Target, the TonB C-terminal domain-containing protein from Acidobacteriota, possibly one domain of it: MRVTYTPKPSYTDSARQNQVQGKVTLRVTFLASGGIGNISTVKGLPNGLTEQAIAAARAIRFTPAMVNGQPRSVTRQVEFNFAIY
Starting binder, a nanobody: EVQLVESGGGLVQAGGFLRLSCELRGSTDDNYFDAWFRQAPGKEREFVAGMQYLSIYAEFVKGRFTISRDNAKSTVYLQMSSLKPEDTAIYFCARGRAGISPDLVGSKPYWGRGTQVTVSS

This is the structural model for those sequences.
Amino acid sequence: MRVTYTPKPSYTDSARQNQVQGKVTLRVTFLASGGIGNISTVKGLPNGLTEQAIAAARAIRFTPAMVNGQPRSVTRQVEFNFAIY
Amino acid sequence: EVQLVESGGGLVQAGGFLRLSCELRGSTDDNYFDAWFRQAPGKEREFVAGMQYLSIYAEFVKGRFTISRDNAKSTVYLQMSSLKPEDTAIYFCARGRAGISPDLVGSKPYWGRGTQVTVSS
């Protein structure tokens, strides 16, 4: 499986103002069809950051994993780091 | 032009930790997708972790490894904890351009020579 585009998730105004930082970890299924499947939250953040990470995960572009020339669905943990510079 | 030099491997007991480093000589552009792969004896090379703006991990990692990047040092790290004997492998770093297709930039990803990680029970 080969990731071809990873979007940069947006901070929410409330998370920025409350200086919420850290990592959101999602479990994402990359479908054999080339689409994004199930997304579940492993570790979230408050103030809308989990929701921003989920939206970014849905925008990931990728080439499906191939086994014996056949596309396969795979599940990966995807981690978004939110930091204020 | 682009060269990848891995270091930080070694022998460690189960439950231990290591930090692998991959020095990226050449471009320091953020448009690259950087990754770690591993290959155990008798097995195929398998994806471990990769990053650009977000980090992606194989399921077997289960929160034990963290990929990170220090652009000032042109270095990609793999922080490994809770190591198991099953993690014994040669670890390779790789770089490809993210974007429309990482296969199109430079035709192929760049690979390092690998660093050995051995986890004893």

Domains of this family typically help bacteria pass energy to transporters in the outer membrane. No laboratory measurement stands behind what follows: the structures are computed, and each effect was called from how well a structure prediction model rated the interface. Residues are numbered sequentially along each chain, not by an antibody scheme.

The modelled site combined target strands with a nearby loop. In the starting design, CDR2 did most of the work. Binder Leu54 covered target Thr6, Ile60, Val78 and Phe80, while Ile56 lay against Val3, Arg76 and Val78. Ser55 and Tyr57 paired backbone to backbone with target Glu79 and Gln77. Binder Glu59 formed a salt bridge with target Arg27, and Asp103, in CDR3, formed one with Arg2.

## Trial 1: Y53W, S55D, I56S, Y57D

All four mutations fell in CDR2. Tyr53 lay against target Lys8, Ser55 held its backbone bond to Glu79, and Ile56 covered Val3, Arg76 and Val78. Tyr57 paired with Gln77 and also contacted Glu79. The set was strongly disfavored by the calculation, so the starting design remained the current lead. The model found no reliable placement for the variant. One likely factor is I56S, which put a small polar side chain where a nonpolar one had been, but the trial cannot separate the four.

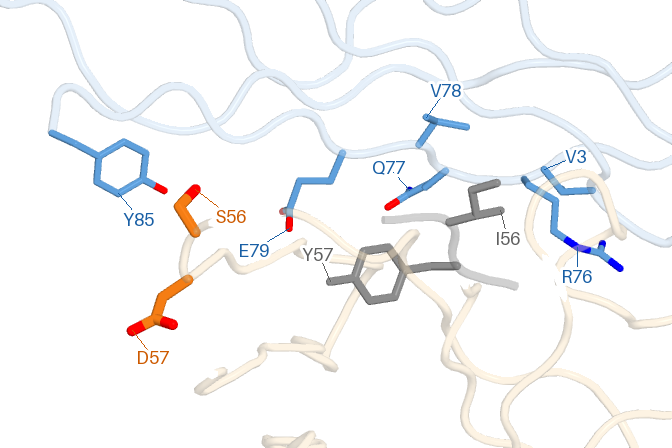
The I56S and Y57D mutations near target Val3, Arg76, Gln77, Val78, Glu79 and Tyr85, with the old side chains gray, the new ones orange, the target blue, and the variant laid onto the earlier pose. Here and below, any dashes link polar atoms that lie close in one sampled model; a bond that most other predictions lack is treated as absent in the text.

## Trial 2: S55T, S101H, D103L, P109I

Ser55 kept its backbone bond to target Glu79. In CDR3, Ser101 only grazed Thr4, Asp103 formed the salt bridge with Arg2, and Pro109 had no lasting contact. Predicted binding was greatly reduced, and the current lead stood. No dependable pose emerged, so new contacts cannot be read. D103L removed a negative charge facing Arg2, which may have contributed.

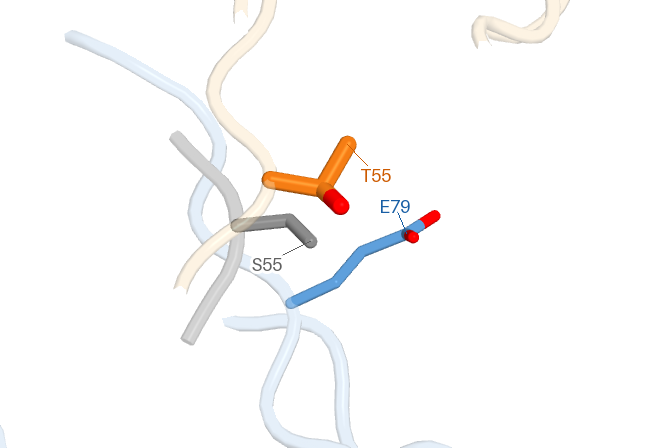
The S55T mutation beside target Glu79.

## Trial 3: Y53W, L54A, S55T, P102T

Tyr53 touched target Lys8; Leu54 covered Thr6, Ile60, Val78 and Phe80; Ser55 bonded to the Glu79 backbone; and Pro102 brushed Arg2 and Thr4. With all four changed, the design was predicted to bind more tightly and became the current lead. Trp53 now reached Pro7 as well as Lys8, and its backbone bonded to Thr6. Ala54 kept only Thr6 and Phe80, Thr55 preserved the backbone pairing, and Thr102 gained hydrogen bonds to Met1. Tryptophan's larger aromatic surface probably helped at the loop, though the gain belongs to the set. It came despite the loss of Phe33's contact with Val3 and Tyr57's hydrogen bond to Glu79.

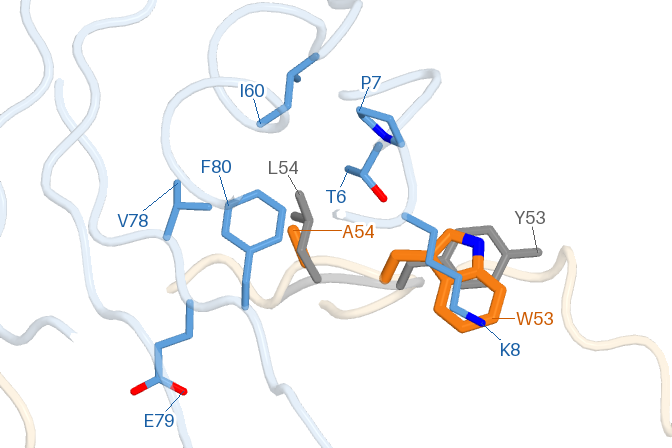
The Y53W and L54A mutations near target Thr6, Pro7, Lys8, Ile60, Val78, Glu79 and Phe80.

## Trial 4: G96E

Gly96, in CDR3, had no steady contact with the target. This single mutation gave it a long, negatively charged side chain. Predicted binding was greatly improved, and G96E was carried into the current lead. Glu96 formed a salt bridge with target Arg2, and opposite charges are the likely reason for the gain. The pose also shifted, bringing Phe33 against Val3 and Thr6 and Gln52 against Thr6, so the benefit may not lie wholly at position 96.

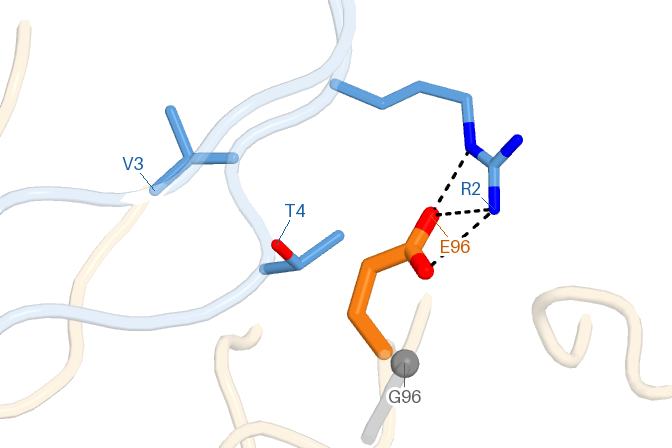
The G96E mutation near target Arg2, Val3 and Thr4, with the old binder laid onto the new pose.

## Trial 5: W53Y, A54L, T55S, E96G

These mutations restored the starting residues at four positions while keeping Thr102. Trp53 contacted target Thr6, Pro7 and Lys8; Ala54 touched Thr6 and Phe80; Thr55 paired with the Glu79 backbone; and Glu96 held Arg2. The variant was predicted to bind far more weakly, leaving the current lead in place. Tyr53 now only skimmed Thr6, although Leu54 added Val78 and Ser55 kept its pairing. Gly96 touched nothing steadily, and the pose moved, costing Phe33 its contacts with Val3 and Thr6. Loss of the charge opposite Arg2 is a plausible cause, shared with the other changes.

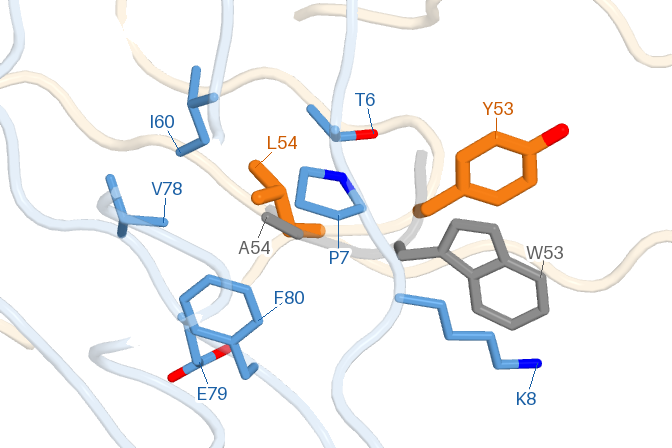
The W53Y and A54L mutations near target Thr6, Pro7, Lys8, Ile60, Val78, Glu79 and Phe80.

## Trial 6: E59M, T102P

Glu59 formed a salt bridge with target Arg27 and lay against Thr75. Thr102 no longer had a steady contact in the current lead. The pair was favored by the calculation and became the new lead. Met59 gave up the salt bridge but spread over Arg27, Thr75, Arg76 and Gln77, while Pro102 stayed clear of the target. Methionine's long nonpolar side chain may suit this broad patch better than a single charge pairing, though E59M was not tested alone.

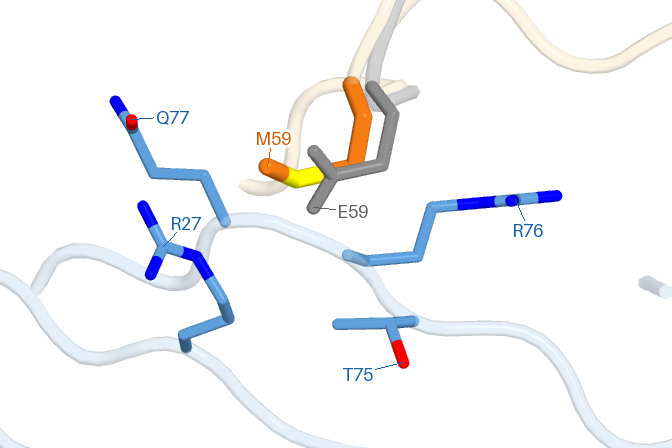
The E59M mutation near target Arg27, Thr75, Arg76 and Gln77.

## Trial 7: M59Y

Met59 lay across target Arg27, Thr75, Arg76 and Gln77, and this trial replaced it alone. Predicted binding was reduced, so the current lead kept methionine. Tyr59 made only light contact with Arg27, Thr75 and Arg76. Trp53 lost its contact with Thr6, while the Ser107 backbone gained a bond to Arg2. The rigid tyrosine ring probably fitted the patch less well than flexible methionine.

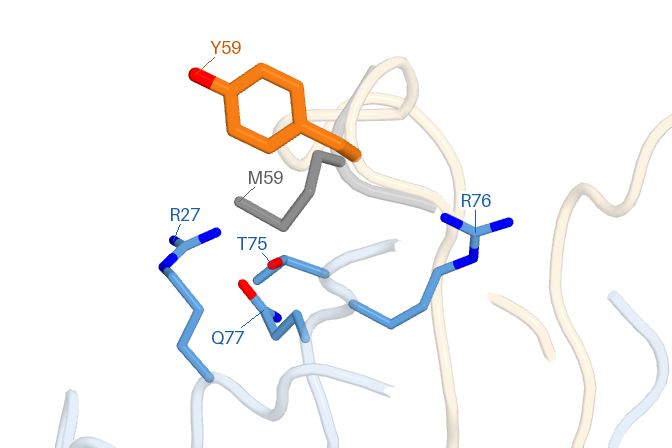
The M59Y mutation near target Arg27, Thr75, Arg76 and Gln77.

## Trial 8: W53L, T55K

In the current lead, Trp53 covered target Thr6, Pro7 and Lys8, and its backbone bonded to Thr6. Thr55 contributed a backbone pairing with Glu79. The double mutant was strongly disfavored by the calculation, and neither change was kept. Both backbone bonds survived, but Leu53 covered only Lys8. Leucine is smaller and lacks an aromatic ring, a likely part of the loss. Lys55 may also matter; the trial does not divide the blame.

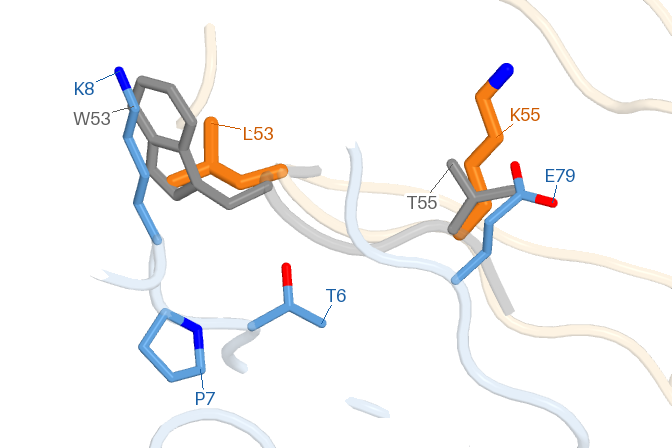
The W53L and T55K mutations near target Thr6, Pro7, Lys8 and Glu79.

## Trial 9: Q52M, W53D, I56L, G99L

Gln52 touched target Tyr5 and Thr6 and hydrogen-bonded to Thr6. Trp53 covered Thr6, Pro7 and Lys8; Ile56 covered Val3, Arg76 and Val78; and the Gly99 backbone bonded to Arg61. Together, the four mutations were predicted to bind far more weakly, and the current lead was unchanged. The model could not place this variant with confidence. Methionine cannot replace glutamine's hydrogen bonds, one possible reason among four changes.

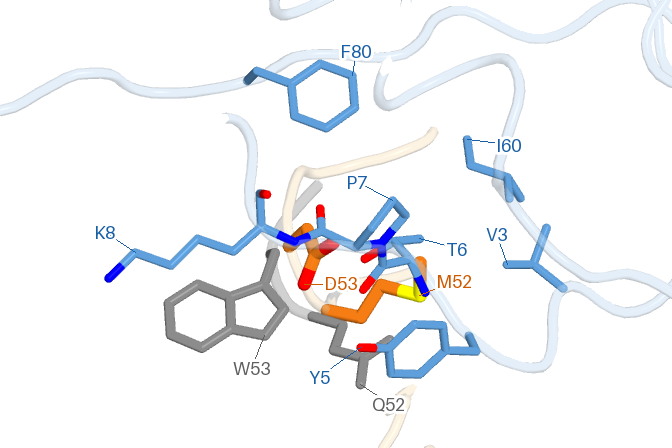
The Q52M and W53D mutations near target Val3, Tyr5, Thr6, Pro7, Lys8, Ile60 and Phe80, laid onto the earlier pose.

## Trial 10: W53Y, A54L, M59E, E96S

Trp53 covered target Thr6, Pro7 and Lys8, Ala54 touched Thr6 and Phe80, and Met59 spanned the patch from Arg27 to Gln77. Glu96 held Arg2 by a salt bridge and also met Thr4. Predicted binding dropped sharply with all four replaced, so none was adopted. Without a trustworthy pose, no new contacts can be assigned. Uncharged serine cannot restore the salt bridge to Arg2, which may explain part of the result.

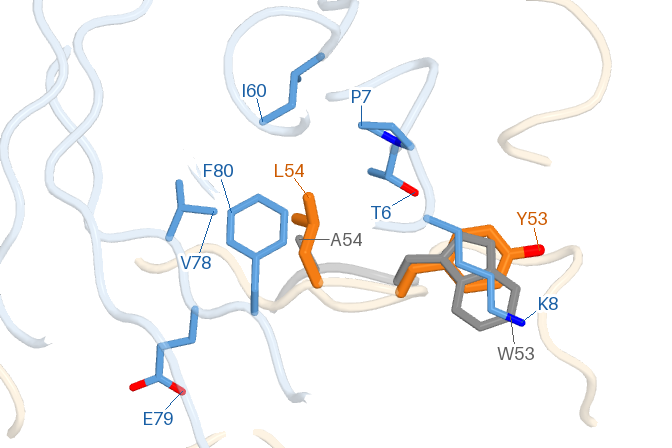
The W53Y and A54L mutations near target Thr6, Pro7, Lys8, Ile60, Val78, Glu79 and Phe80.

## Trial 11: F33S, T55V, I56Y, A58Q

Phe33, in CDR1, lay against target Val3 and Thr6. Thr55 paired with the Glu79 backbone, Ile56 covered Val3, Arg76 and Val78, and Ala58 grazed Arg76. The combination was heavily disfavored by the calculation, and the lead stayed put. Tyr56 found Val3, Phe30, Val78 and a hydrogen bond to Thr6; Gln58 bonded to Arg76; and Val55 kept its pairing. Yet Ser33 touched nothing steadily, the pose shifted, and Gln52 lost contacts with Tyr5 and Thr6. Losing phenylalanine's nonpolar surface is a reasonable suspect, but not an isolated one.

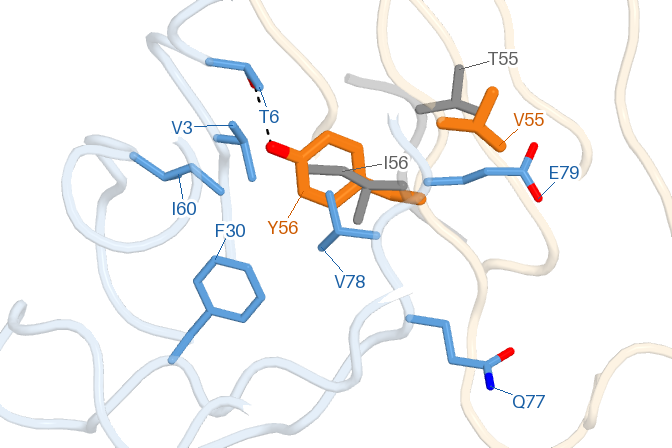
The T55V and I56Y mutations near target Val3, Thr6, Phe30, Ile60, Gln77, Val78 and Glu79.

## Trial 12: I56S

This time Ile56 changed alone. It lay against target Val3, Arg76 and Val78. The mutation was predicted to bind far more weakly, and isoleucine stayed in the current lead. The model no longer gave a reliable pose. Serine is small and polar, so it probably could not supply the nonpolar contact that isoleucine made.

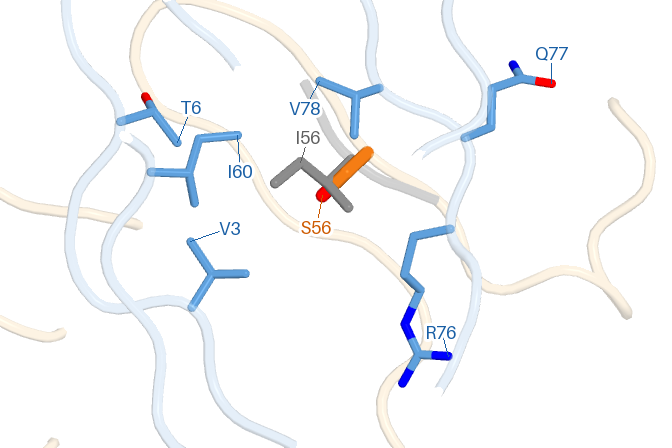
The I56S mutation near target Val3, Thr6, Ile60, Arg76, Gln77 and Val78, laid onto the earlier pose.

## Trial 13: Y57F

Tyr57 paired backbone to backbone with target Gln77, and its side chain lay against Glu79. The mutation removed only the hydroxyl group. Predicted binding was essentially unchanged, and the current lead retained tyrosine. Phe57 kept both contacts. The hydroxyl had no listed hydrogen bond in the lead, which probably explains why its removal mattered so little.

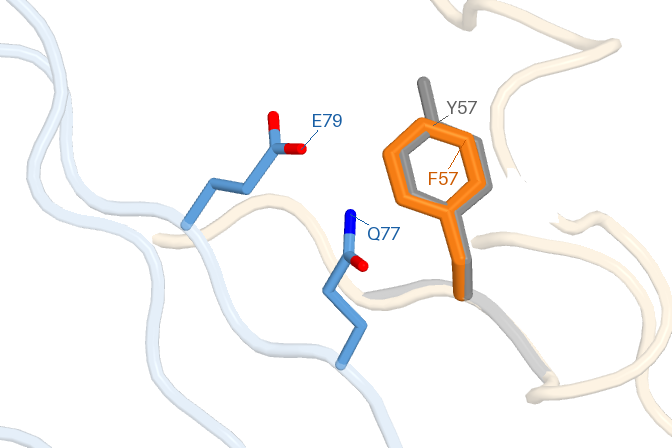
The Y57F mutation near target Gln77 and Glu79.

## Trial 14: W53Y, E96S

Trp53 covered target Thr6, Pro7 and Lys8, while Glu96 formed the salt bridge with Arg2 and touched Thr4. Changing both greatly reduced predicted binding, so the lead kept its tryptophan and glutamate. Tyr53 held the backbone bond to Thr6 and its contacts with Pro7 and Lys8, but Ser96 merely grazed Arg2 and Val3. Phe33, Phe37 and Gln52 each lost a contact too. The missing charge at position 96 is the likelier cause, though the pair was not separated.

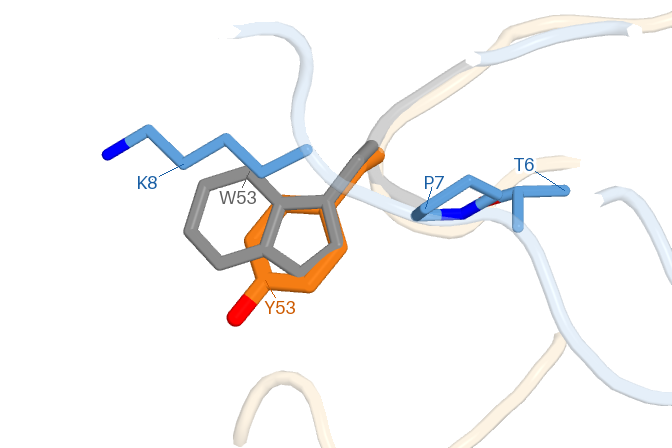
The W53Y mutation near target Thr6, Pro7 and Lys8.

## Trial 15: Q52Y, E96V

Gln52 touched target Tyr5 and Thr6 and hydrogen-bonded to Thr6. Glu96 paired with Arg2 and met Thr4. The double mutant was strongly disfavored by the calculation and was not carried forward. Tyr52 barely reached Thr6, and Val96 touched Arg2 without a salt bridge. New contacts from Pro102 to Arg61 and from the Ser107 backbone to Arg2 did not compensate. Valine's lack of charge probably contributed, alongside the lost glutamine bonds.

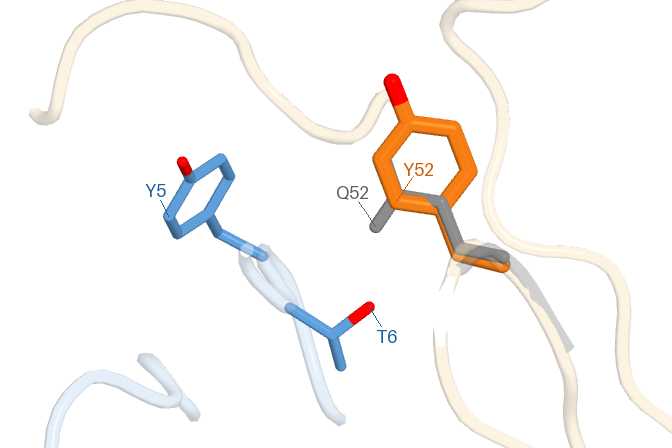
The Q52Y mutation near target Tyr5 and Thr6.

## Trial 16: A54G, Y57G, E96I, G99K

Ala54 touched target Thr6 and Phe80, Tyr57 paired with Gln77 and lay against Glu79, Glu96 held Arg2, and the Gly99 backbone bonded to Arg61. The four mutations together were predicted to bind far more weakly, and the current lead remained. No pose was firm enough to interpret. E96I removed the charge opposite Arg2, a probable but unproven contributor.

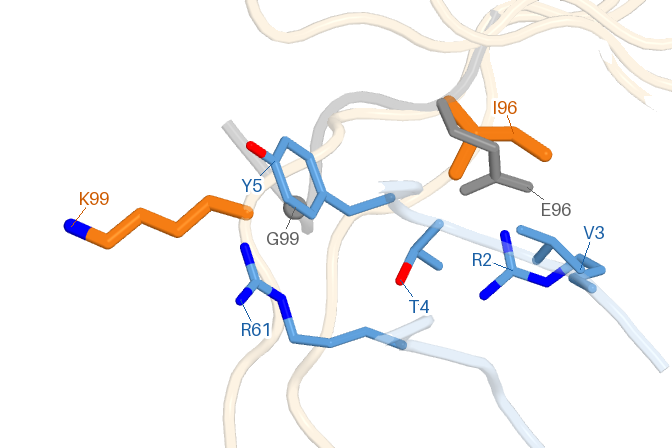
The E96I and G99K mutations near target Arg2, Val3, Thr4, Tyr5 and Arg61, laid onto the earlier pose.

## Trial 17: I56L, Y57W, E96D, G99L

Ile56 covered target Val3, Arg76 and Val78; Tyr57 met Gln77 and Glu79; Glu96 held Arg2; and the Gly99 backbone bonded to Arg61. Although several replacements were conservative, predicted binding was greatly reduced and the lead did not change. The variant had no dependable placement. G99L put a bulky side chain where there had been none, which may have caused crowding, but the contacts cannot settle the matter.

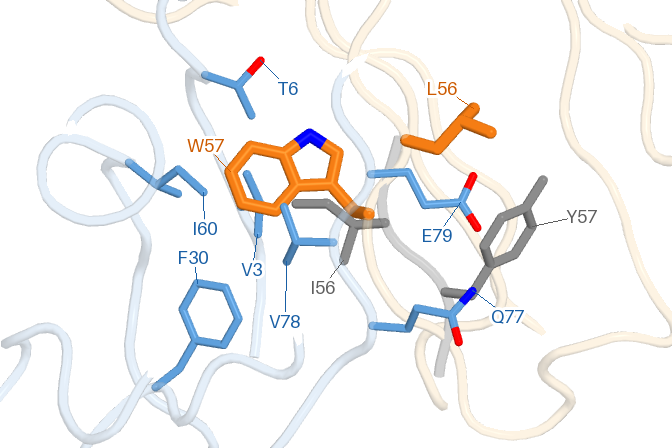
The I56L and Y57W mutations near target Val3, Thr6, Phe30, Ile60, Gln77, Val78 and Glu79, laid onto the earlier pose.

## Trial 18: E96Y

Glu96 formed the salt bridge with target Arg2 and touched Thr4. Here it changed alone. The mutation was disfavored by the calculation, and glutamate stayed. Tyr96 lay against Arg2 and Val3, and its side chain hydrogen-bonded to the Val3 backbone. Even so, Phe37 lost Arg2 and Gln52 lost Tyr5. Neutral tyrosine could touch Arg2 but not offer it an opposite charge, the likely reason for the decline.

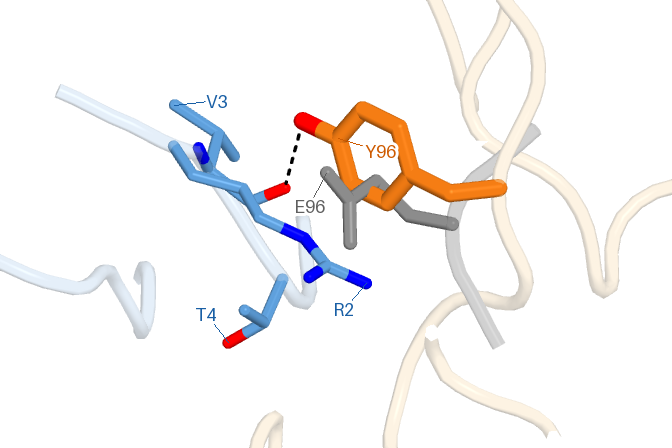
The E96Y mutation near target Arg2, Val3 and Thr4.

## Trial 19: W53D, G99I

Trp53 covered target Thr6, Pro7 and Lys8, and the Gly99 backbone bonded to Arg61. With both replaced, the design was predicted to bind far more weakly, and the current lead held. The model offered no reliable pose. Aspartate lacks tryptophan's broad aromatic surface, a likely loss at the loop, though G99I may have contributed.

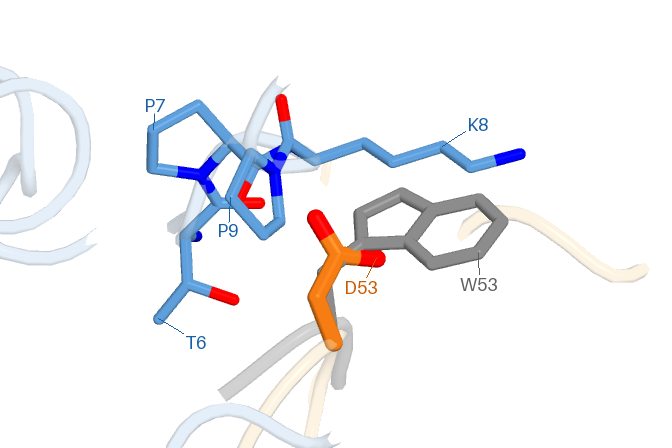
The W53D mutation near target Thr6, Pro7, Lys8 and Pro9.

## What this target wants from a binder

The best design was the lead set in trial 6, carrying Y53W, L54A, S55T, E59M and G96E relative to the start, with Pro102 restored. Its predicted binding was far better than the starting design's.

Final binder: EVQLVESGGGLVQAGGFLRLSCELRGSTDDNYFDAWFRQAPGKEREFVAGMQWATIYAMFVKGRFTISRDNAKSTVYLQMSSLKPEDTAIYFCARERAGISPDLVGSKPYWGRGTQVTVSS

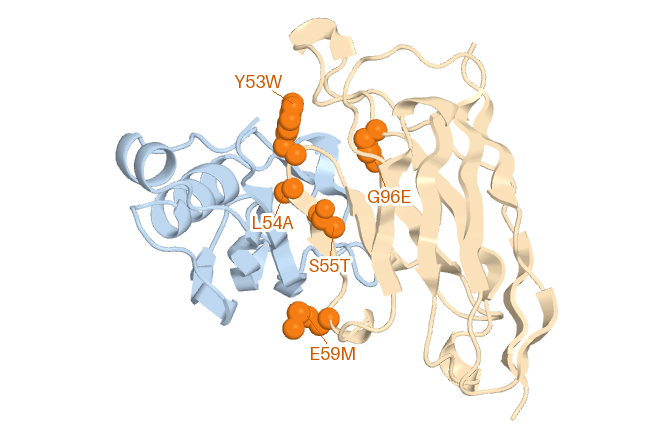
The whole final complex, with the target pale blue, the binder pale orange, and side chains that differ from the start as orange spheres.

The predictions favor a negative charge at binder position 96, facing target Arg2. Glutamate has the clearest support: adding it alone helped greatly, and replacing it alone with tyrosine hurt. Aspartate was tried only among other changes, so its shorter side chain remains unjudged.

At position 56, they favor a nonpolar side chain against target Val3 and Val78. Serine alone was heavily disfavored; leucine and tyrosine appeared only in losing groups. At position 59, methionine suits the patch formed by Arg27, Thr75, Arg76 and Gln77 better than tyrosine. Its advantage over glutamate is less certain, because Pro102 returned in the same trial.

Position 53 appears to want tryptophan's broad aromatic surface over Thr6, Pro7 and Lys8, but no trial isolated it. Glutamine at 52, with its hydrogen bonds to Thr6, and phenylalanine at 33 are also worth keeping, with the same caution. Position 57 tolerates either tyrosine or phenylalanine; the aromatic ring and backbone pairing can remain without the hydroxyl.

Position 55 works mainly through its backbone, and both serine and threonine preserved that pairing. Alanine at 54 belongs to the best design, but its own contribution is unresolved. Glycine at 99 is the cautious choice, since every larger replacement appeared in a losing combination. Above all, the predictions advise against giving up the charge facing Arg2 or putting a small polar residue at position 56.